The target is a tail fiber assembly protein, or possibly one domain of it.

Target sequence: MREHMNNFKNFAPYTPGEDKRELVDAGVLFLLDENGNDWYECQKLFSECTKVIAYDSNNIVVSITDDASTLWPIGLSVAEVDSLPEDADINGGWVFRNNSVVKRIYSDTELQQQAESKKAALLSHAESVIATLERAVKLNMATDEEREKLEAWERYSVLVYRVDTAKPEWPEEPE

The starting design is a minibinder of 63 residues: MRRRLHVYVGPNIRPATKEEYEEIMSVLSEKQKEILEKYLIAPIELETKSGRIVLIRIKEEEQ

The site on the target has two sides. One runs from the helical residues Glu22, Leu23 and Ala26 through a loop at Gly27 and Val28 to the strand residue Leu29. The other includes Val62, Ser63, Asp67, the stretch from Ser69 to Trp72, and Leu76. The target's helical Tyr40 and Gln43 complete the site. Every structure and every verdict on binding here comes from computation, not from experiment.

At the start, the binder's second helix lies against the target's Glu22, Leu23 and Ala26, and its third strand makes backbone hydrogen bonds to Gly27 and Leu29. Binder residues Tyr8, Pro11, Asn12 and Ile13 meet the other side of the site. Each new design is made from the incumbent, the best design so far, and is compared with it.

The first design combines Y39F and I44V, and is flagged for a large predicted loss of affinity. In the incumbent, the binder's loop residue Tyr39 rests on target Leu23, while Ile44, in the third strand, covers target Gly27 and Val28. The replacements remove only a hydroxyl and one carbon, yet the variant cannot be placed reliably on the target. There are thus no new contacts to inspect, and the blame cannot be divided.

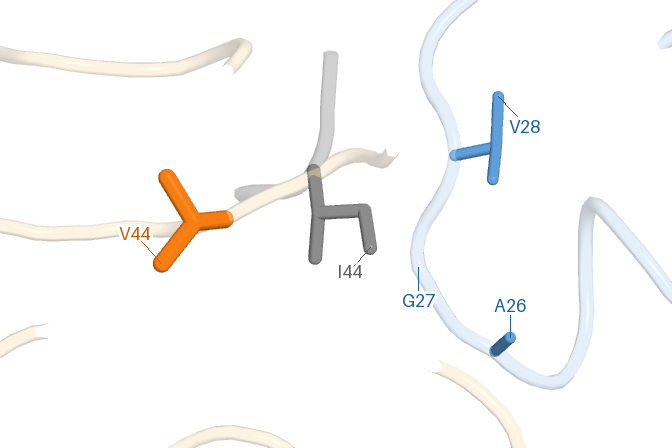
I44V is laid onto the earlier design's pose, with the old side chain gray, the new one orange, and target Ala26, Gly27 and Val28 blue. These views use one predicted model apiece and draw its polar contacts as dashes; a bond that most other predictions lack is treated as absent in the text.

Checked in silico, Y8F with K31M looks like a downgrade. The binder's Tyr8, in the first strand, lies against target Trp72, and its Lys31, in the second helix, forms a salt bridge with target Glu22. Phenylalanine keeps the ring, but methionine has no charge to offer. Losing the bridge may contribute, although the variant yields no trustworthy complex in which to check.

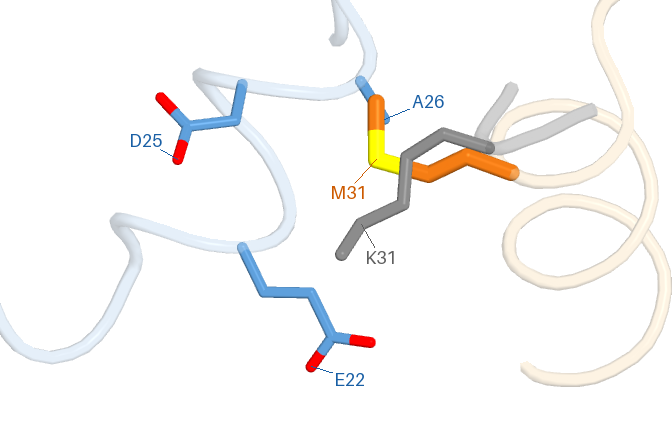
K31M is shown with target Glu22, Asp25 and Ala26.

Against the incumbent, the design with I44V and R57L is predicted to be the weaker binder. Arg57, in the binder's fourth strand, pairs with target Asp67, and leucine cannot make that salt bridge. Valine again shortens the side chain over target Gly27 and Val28. The binding arrangement becomes uncertain, and either replacement could be responsible.

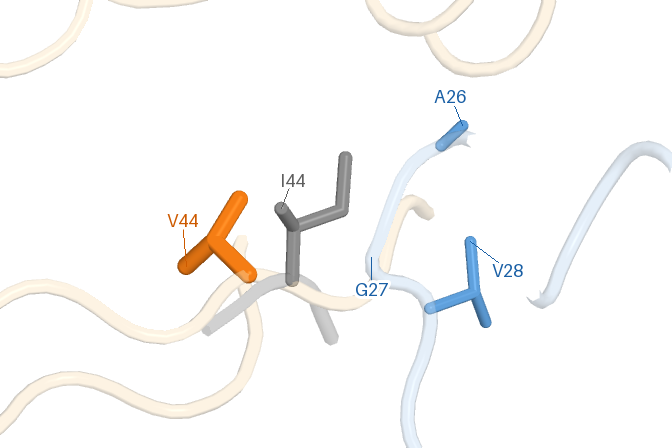
I44V is laid onto the earlier design's pose beside target Ala26, Gly27 and Val28.

Following P11V and I35H, the target is expected to be bound far worse than by the incumbent. The binder's Pro11 sits in a loop against target Val62 and Leu76, and its Ile35 reaches from the second helix to target Leu23 and Ala26. Both patches are nonpolar. Valine gives up proline's backbone restraint, and histidine brings a polar ring to a greasy surface. Either might explain why no dependable complex emerges.

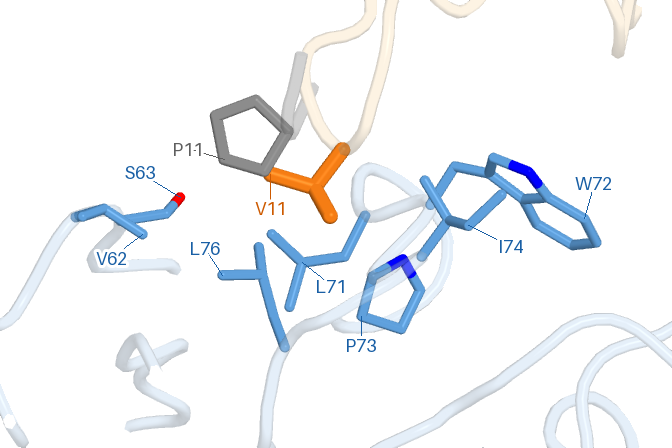
P11V is laid onto the earlier design's pose among target residues including Val62, Trp72 and Leu76.

One would expect the design with P43V and I44V to bind more tightly than the incumbent. In the binder's third strand, Pro43 makes a backbone hydrogen bond to target Leu29 and leans on Tyr40 and Trp72. Val43 keeps that bond and the Trp72 contact, adds packing against Leu29, and hydrogen bonds to Tyr40 through its own backbone. Proline lacks an amide hydrogen, so replacing it plausibly supplies a missing donor. The binder's Val44 only grazes target Ala26, Gly27 and Val28. The contacts suggest position 43 as the source of the gain, but neither replacement is tested alone. Both are carried forward in the new incumbent.

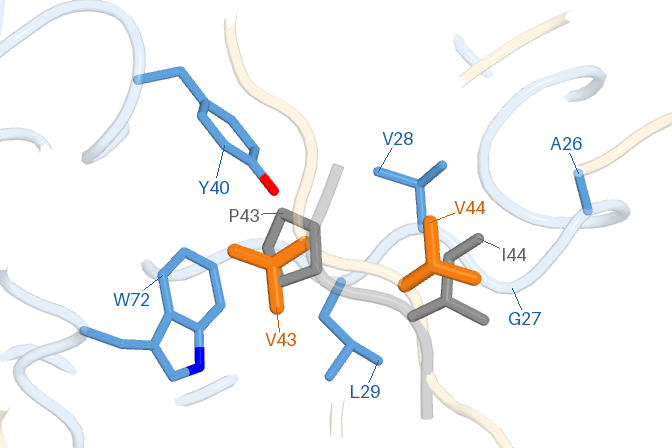
P43V and I44V are shown with target Ala26 through Leu29, Tyr40 and Trp72.

The pair K31D and Q32L is flagged as making little difference to predicted affinity. In the binder's second helix, Lys31 gives up its salt bridge to target Glu22, and Asp31 finds no lasting partner. Gln32 gives up a hydrogen bond to the backbone of target Ala26, and Leu32 just brushes target Val28. Elsewhere, binder Tyr8 leaves target Trp72, and binder Glu45 loses its backbone bond to target Gly27. New packing may compensate, as binder Ala42, Val44 and Leu55 meet target Val28, Gly27 and Thr70, respectively. The salt bridge appears dispensable in this setting, and the incumbent stays.

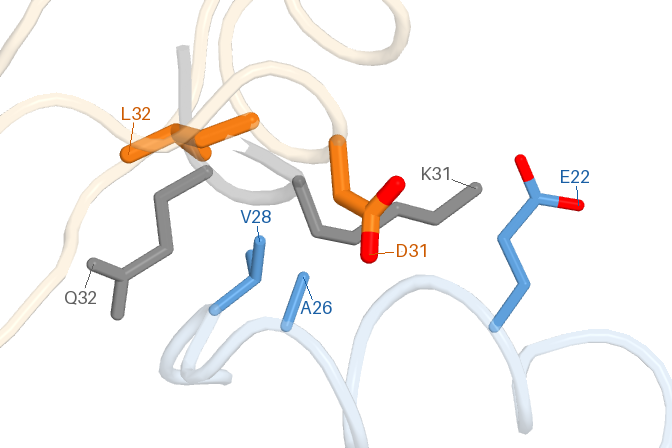
K31D and Q32L are shown with target Glu22, Ala26 and Val28.

Modelled together, V9P and V43P look like a large downgrade. The binder's Val9 has no consistent contact with the target, but it lies in the first strand, where proline could disturb the fold. Restoring Pro43 removes the amide hydrogen that presumably bonds to target Tyr40. Both explanations remain inferences, since the variant settles into no reliable position.

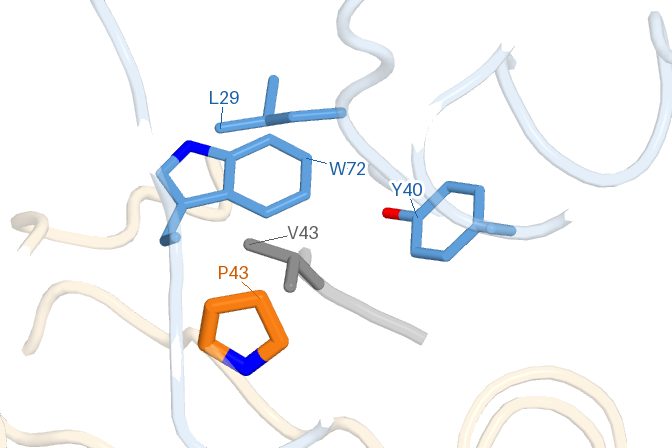
V43P is shown with target Leu29, Tyr40 and Trp72.

Against the incumbent, the Y8K design is predicted to be about an equally good binder. Lys8 lies against target Trp72 as the binder's tyrosine does, which is reasonable for a long, positively charged side chain beside an indole ring. The backbone bond from binder Glu45 to target Gly27 disappears without evident cost. Position 8 seems not to need an aromatic ring, though the incumbent keeps its tyrosine.

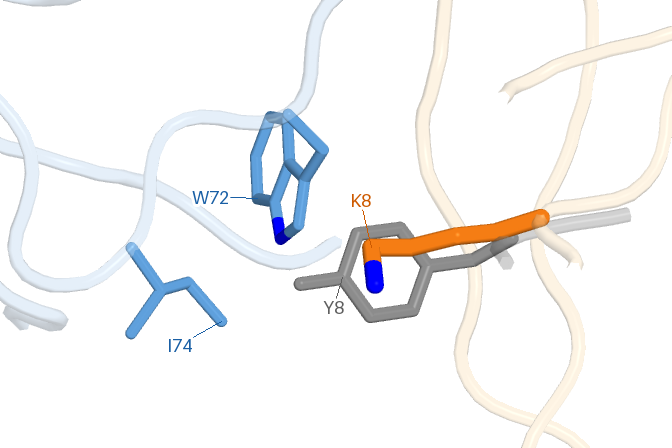
Y8K is shown with target Trp72 and Ile74.

Following N12Y, the target is expected to be bound about as well as before. Asn12, in the binder's second strand, hydrogen bonds to target Ser63. Tyrosine instead presses against target Ser63 and Leu71, and binder Val44 gains contact with target Gly27. Trading a hydrogen bond for packing seems to come out even, and the replacement is not kept.

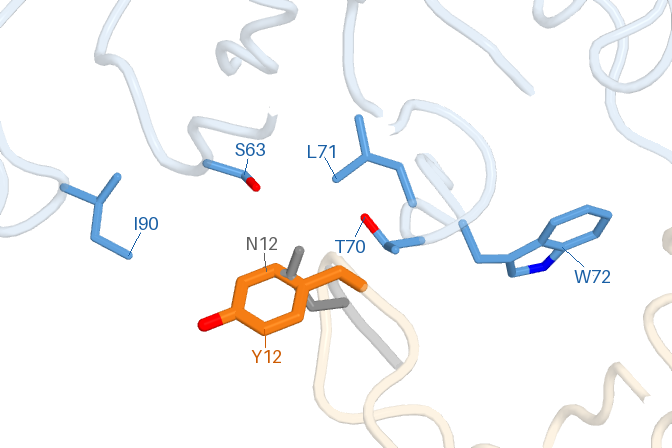
N12Y is shown among target residues including Ser63, Leu71 and Trp72.

One would expect the design with N12H and I41V to bind about as tightly as the incumbent. The binder's His12 preserves the hydrogen bond to target Ser63 and also rests against it. In the loop before the third strand, Ile41 contacts target Ser69, whereas Val41 contacts both Ser69 and Tyr40. Binder Ile13 also reaches target Leu71. These added contacts bring no net benefit, so neither replacement is adopted.

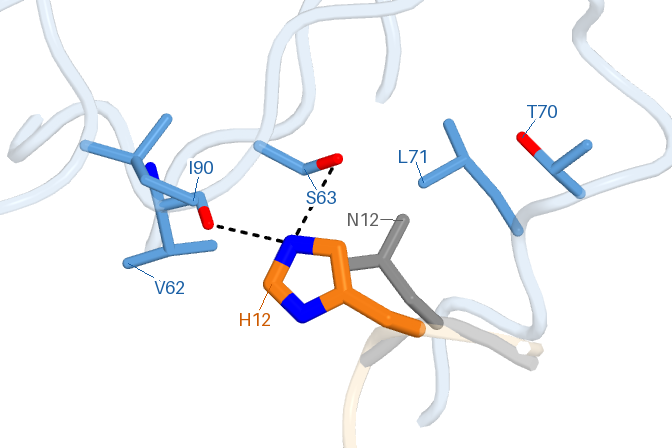
N12H is shown among target residues including Val62, Ser63 and Leu71.

I13H is flagged for a predicted loss of affinity. Ile13, in the binder's second strand, lies on target Thr70, and their backbones share a hydrogen bond. His13 bonds to the backbone of target Ser69 and Thr70 and touches Thr70, Leu71 and Trp72. Binder Ile35 gains contact with target Glu22, but binder Tyr8 loses Trp72 and binder Glu45 loses its bond to Gly27. Perhaps the new bonds do not repay the cost of taking a polar ring out of water and shifting the interface around it.

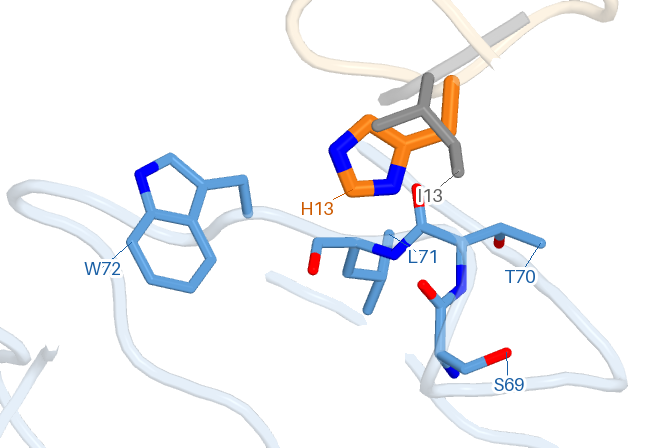
I13H is shown with target Ser69, Thr70, Leu71 and Trp72.

Checked in silico, I35L looks like a downgrade. In the present incumbent, the binder's Ile35 fits against target Leu23 and Val28. Leucine keeps Leu23 but meets Ala26 instead of Val28. The two side chains have the same size and are both nonpolar, so the loss probably reflects shape: moving the branch point changes which part of the patch is filled.

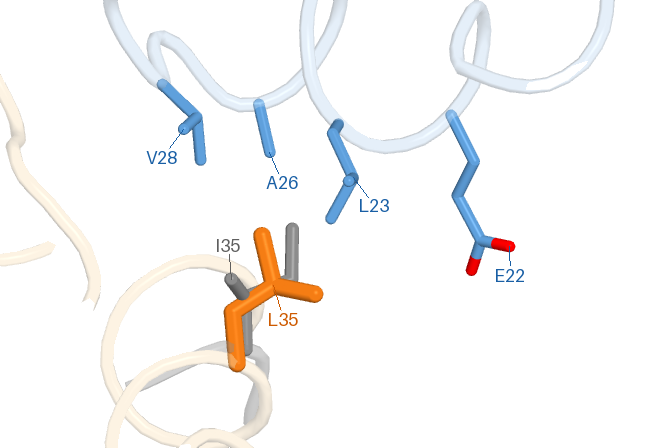
I35L is shown with target Glu22, Leu23, Ala26 and Val28.

Against the incumbent, the I35Y design is predicted to be much the weaker binder. A large ring with a hydroxyl now occupies the helix position that faces target Leu23 and Val28, and no convincing complex forms. A patch that distinguishes leucine from isoleucine may well have no room for tyrosine.

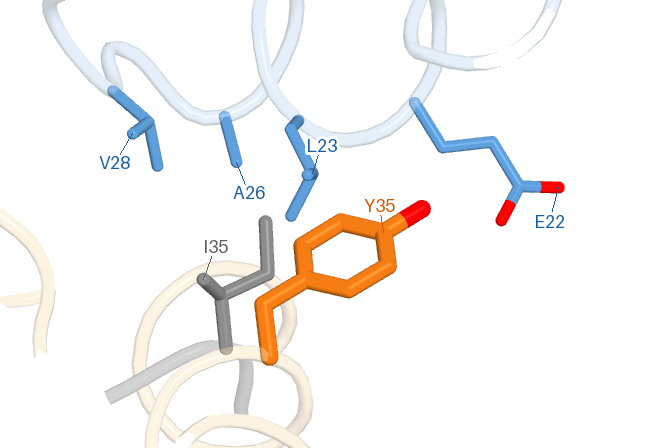
I35Y is shown with target Glu22, Leu23, Ala26 and Val28.

Following P11G and K31E, the target is expected to be bound worse than by the incumbent. The binder's Pro11 makes a backbone hydrogen bond with target Trp72 and rests on Leu76, while the flexible Gly11 holds neither contact. Binder Glu31 touches target Ala26 but puts a negative charge near Glu22, where lysine offers attraction. Binder Ile13 gains target Leu71, and binder Glu45 loses its bond to Gly27. A looser loop and charge repulsion are both plausible causes, and this design cannot separate them.

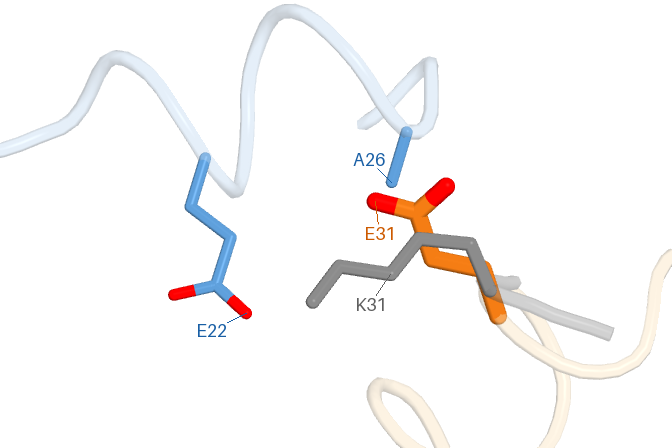
K31E is shown with target Glu22 and Ala26.

One would expect the design with I35W and V43D to bind far more weakly than the incumbent. Tryptophan is much bulkier than the binder's Ile35, which meets target Leu23 and Val28. Aspartate brings a charge to the spot where the binder's Val43 lies against target Leu29 and Trp72. The variant cannot be positioned with any certainty, so crowding and an unfavorably buried charge are only likely explanations.

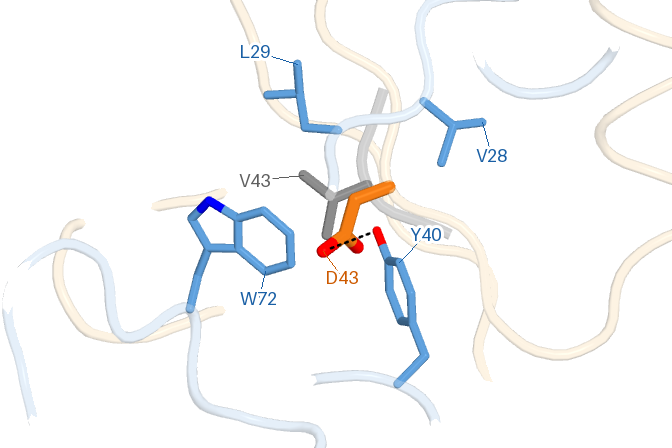
V43D is shown with target Val28, Leu29, Tyr40 and Trp72.

Modelled together, Y8K and E45I look like a downgrade. Since Y8K alone keeps the contact with target Trp72 and changes little, suspicion falls on E45I, at least in this combination. Glu45, in the binder's third strand, makes a backbone bond to target Gly27 and lies along Leu29. Isoleucine could in principle do both, and with no reliable complex to examine, the contacts leave the loss unexplained.

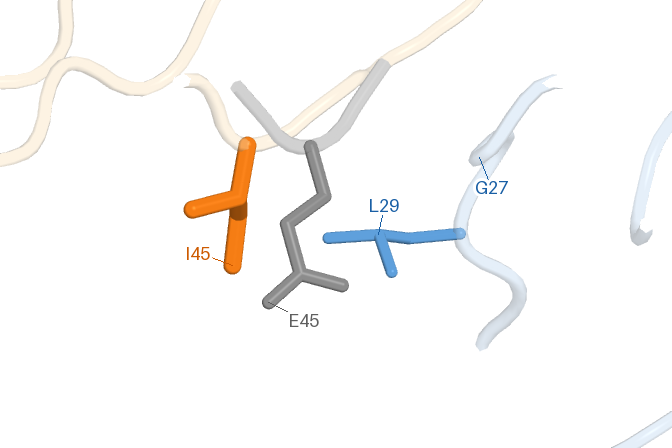
E45I is shown with target Gly27 and Leu29.

Against the incumbent, the design with V43A and E45H is predicted to be the weaker binder. The binder's Ala43 keeps the hydrogen bonds to target Leu29 and Tyr40 and still touches Trp72, but loses valine's packing against Leu29. His45 reproduces glutamate's contacts with target Gly27 and Leu29. The thinner packing at position 43 may matter, although the loss of negative charge at position 45 could matter too.

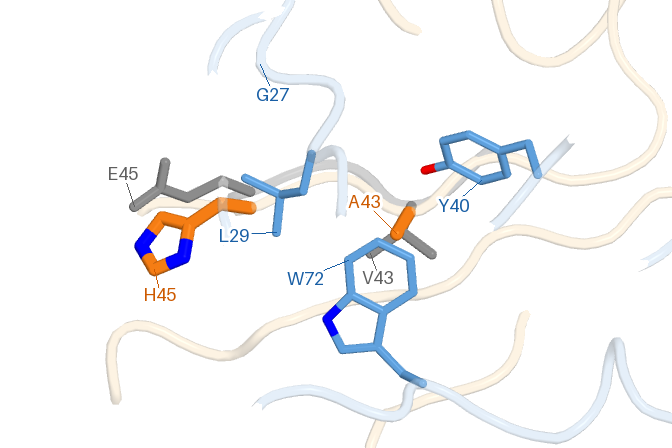
V43A and E45H are shown with target Gly27, Leu29, Tyr40 and Trp72.

I41T is flagged for a large predicted gain in affinity. The binder's loop residue Ile41 presses on target Ser69, whereas Thr41 sits lightly beside target Tyr40, Gln43 and Ser69. Elsewhere, binder Tyr8 gains contact with target Leu71, and binder Leu55 with target Leu29. A small side chain bearing a hydroxyl may suit these polar neighbors and let the rest of the interface settle. The similarly shaped valine brings no gain when paired with N12H, which hints that polarity matters, but threonine's faint contacts do not by themselves explain so large an effect. This design becomes the incumbent.

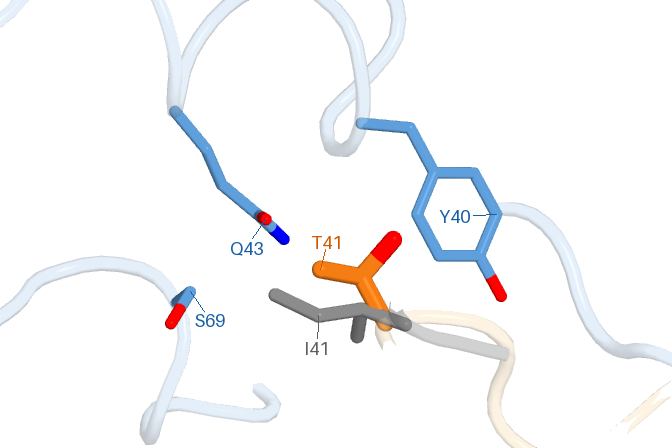
I41T is shown with target Tyr40, Gln43 and Ser69.

The best design overall carries I41T, P43V and I44V. Its modelled interface is confident, and it is predicted to bind far better than the starting design.

Final sequence: MRRRLHVYVGPNIRPATKEEYEEIMSVLSEKQKEILEKYLTAVVELETKSGRIVLIRIKEEEQ

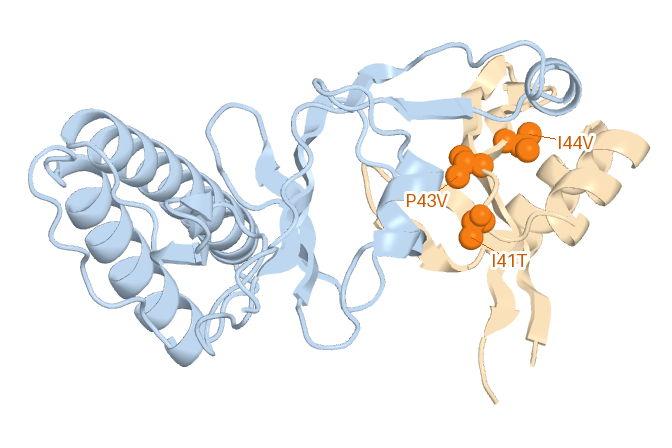
The whole final complex shows the target in pale blue and the binder in pale orange, with side chains that differ from the start as orange spheres.

For this target, the predictions favor a binder that lays a strand along the target's Gly27 to Leu29. Binder position 43 is best served by a nonpolar residue such as valine, which can meet target Trp72 while its backbone bonds to Leu29 and Tyr40. Proline, alanine and aspartate there all belong to designs that fare worse, though always with a second difference. Valine at position 44 covers target Val28, and glutamate is worth keeping at 45. The clearest gain from a single replacement comes from small, polar threonine at position 41.

On either side of that strand, the predictions favor closely fitted nonpolar residues: binder Ile35 against target Leu23, Ile13 against target Thr70 and, less certainly, Pro11 against target Leu76. Binder positions 8 and 12 are more forgiving, accepting lysine and tyrosine, respectively. Lysine at 31 complements target Glu22 without appearing essential. The predictions discourage leucine or a bulky ring at 35 and histidine at 13, and, on the weaker evidence of paired replacements, proline at 9, glycine at 11, isoleucine at 45 and a glutamate that reaches toward target Glu22.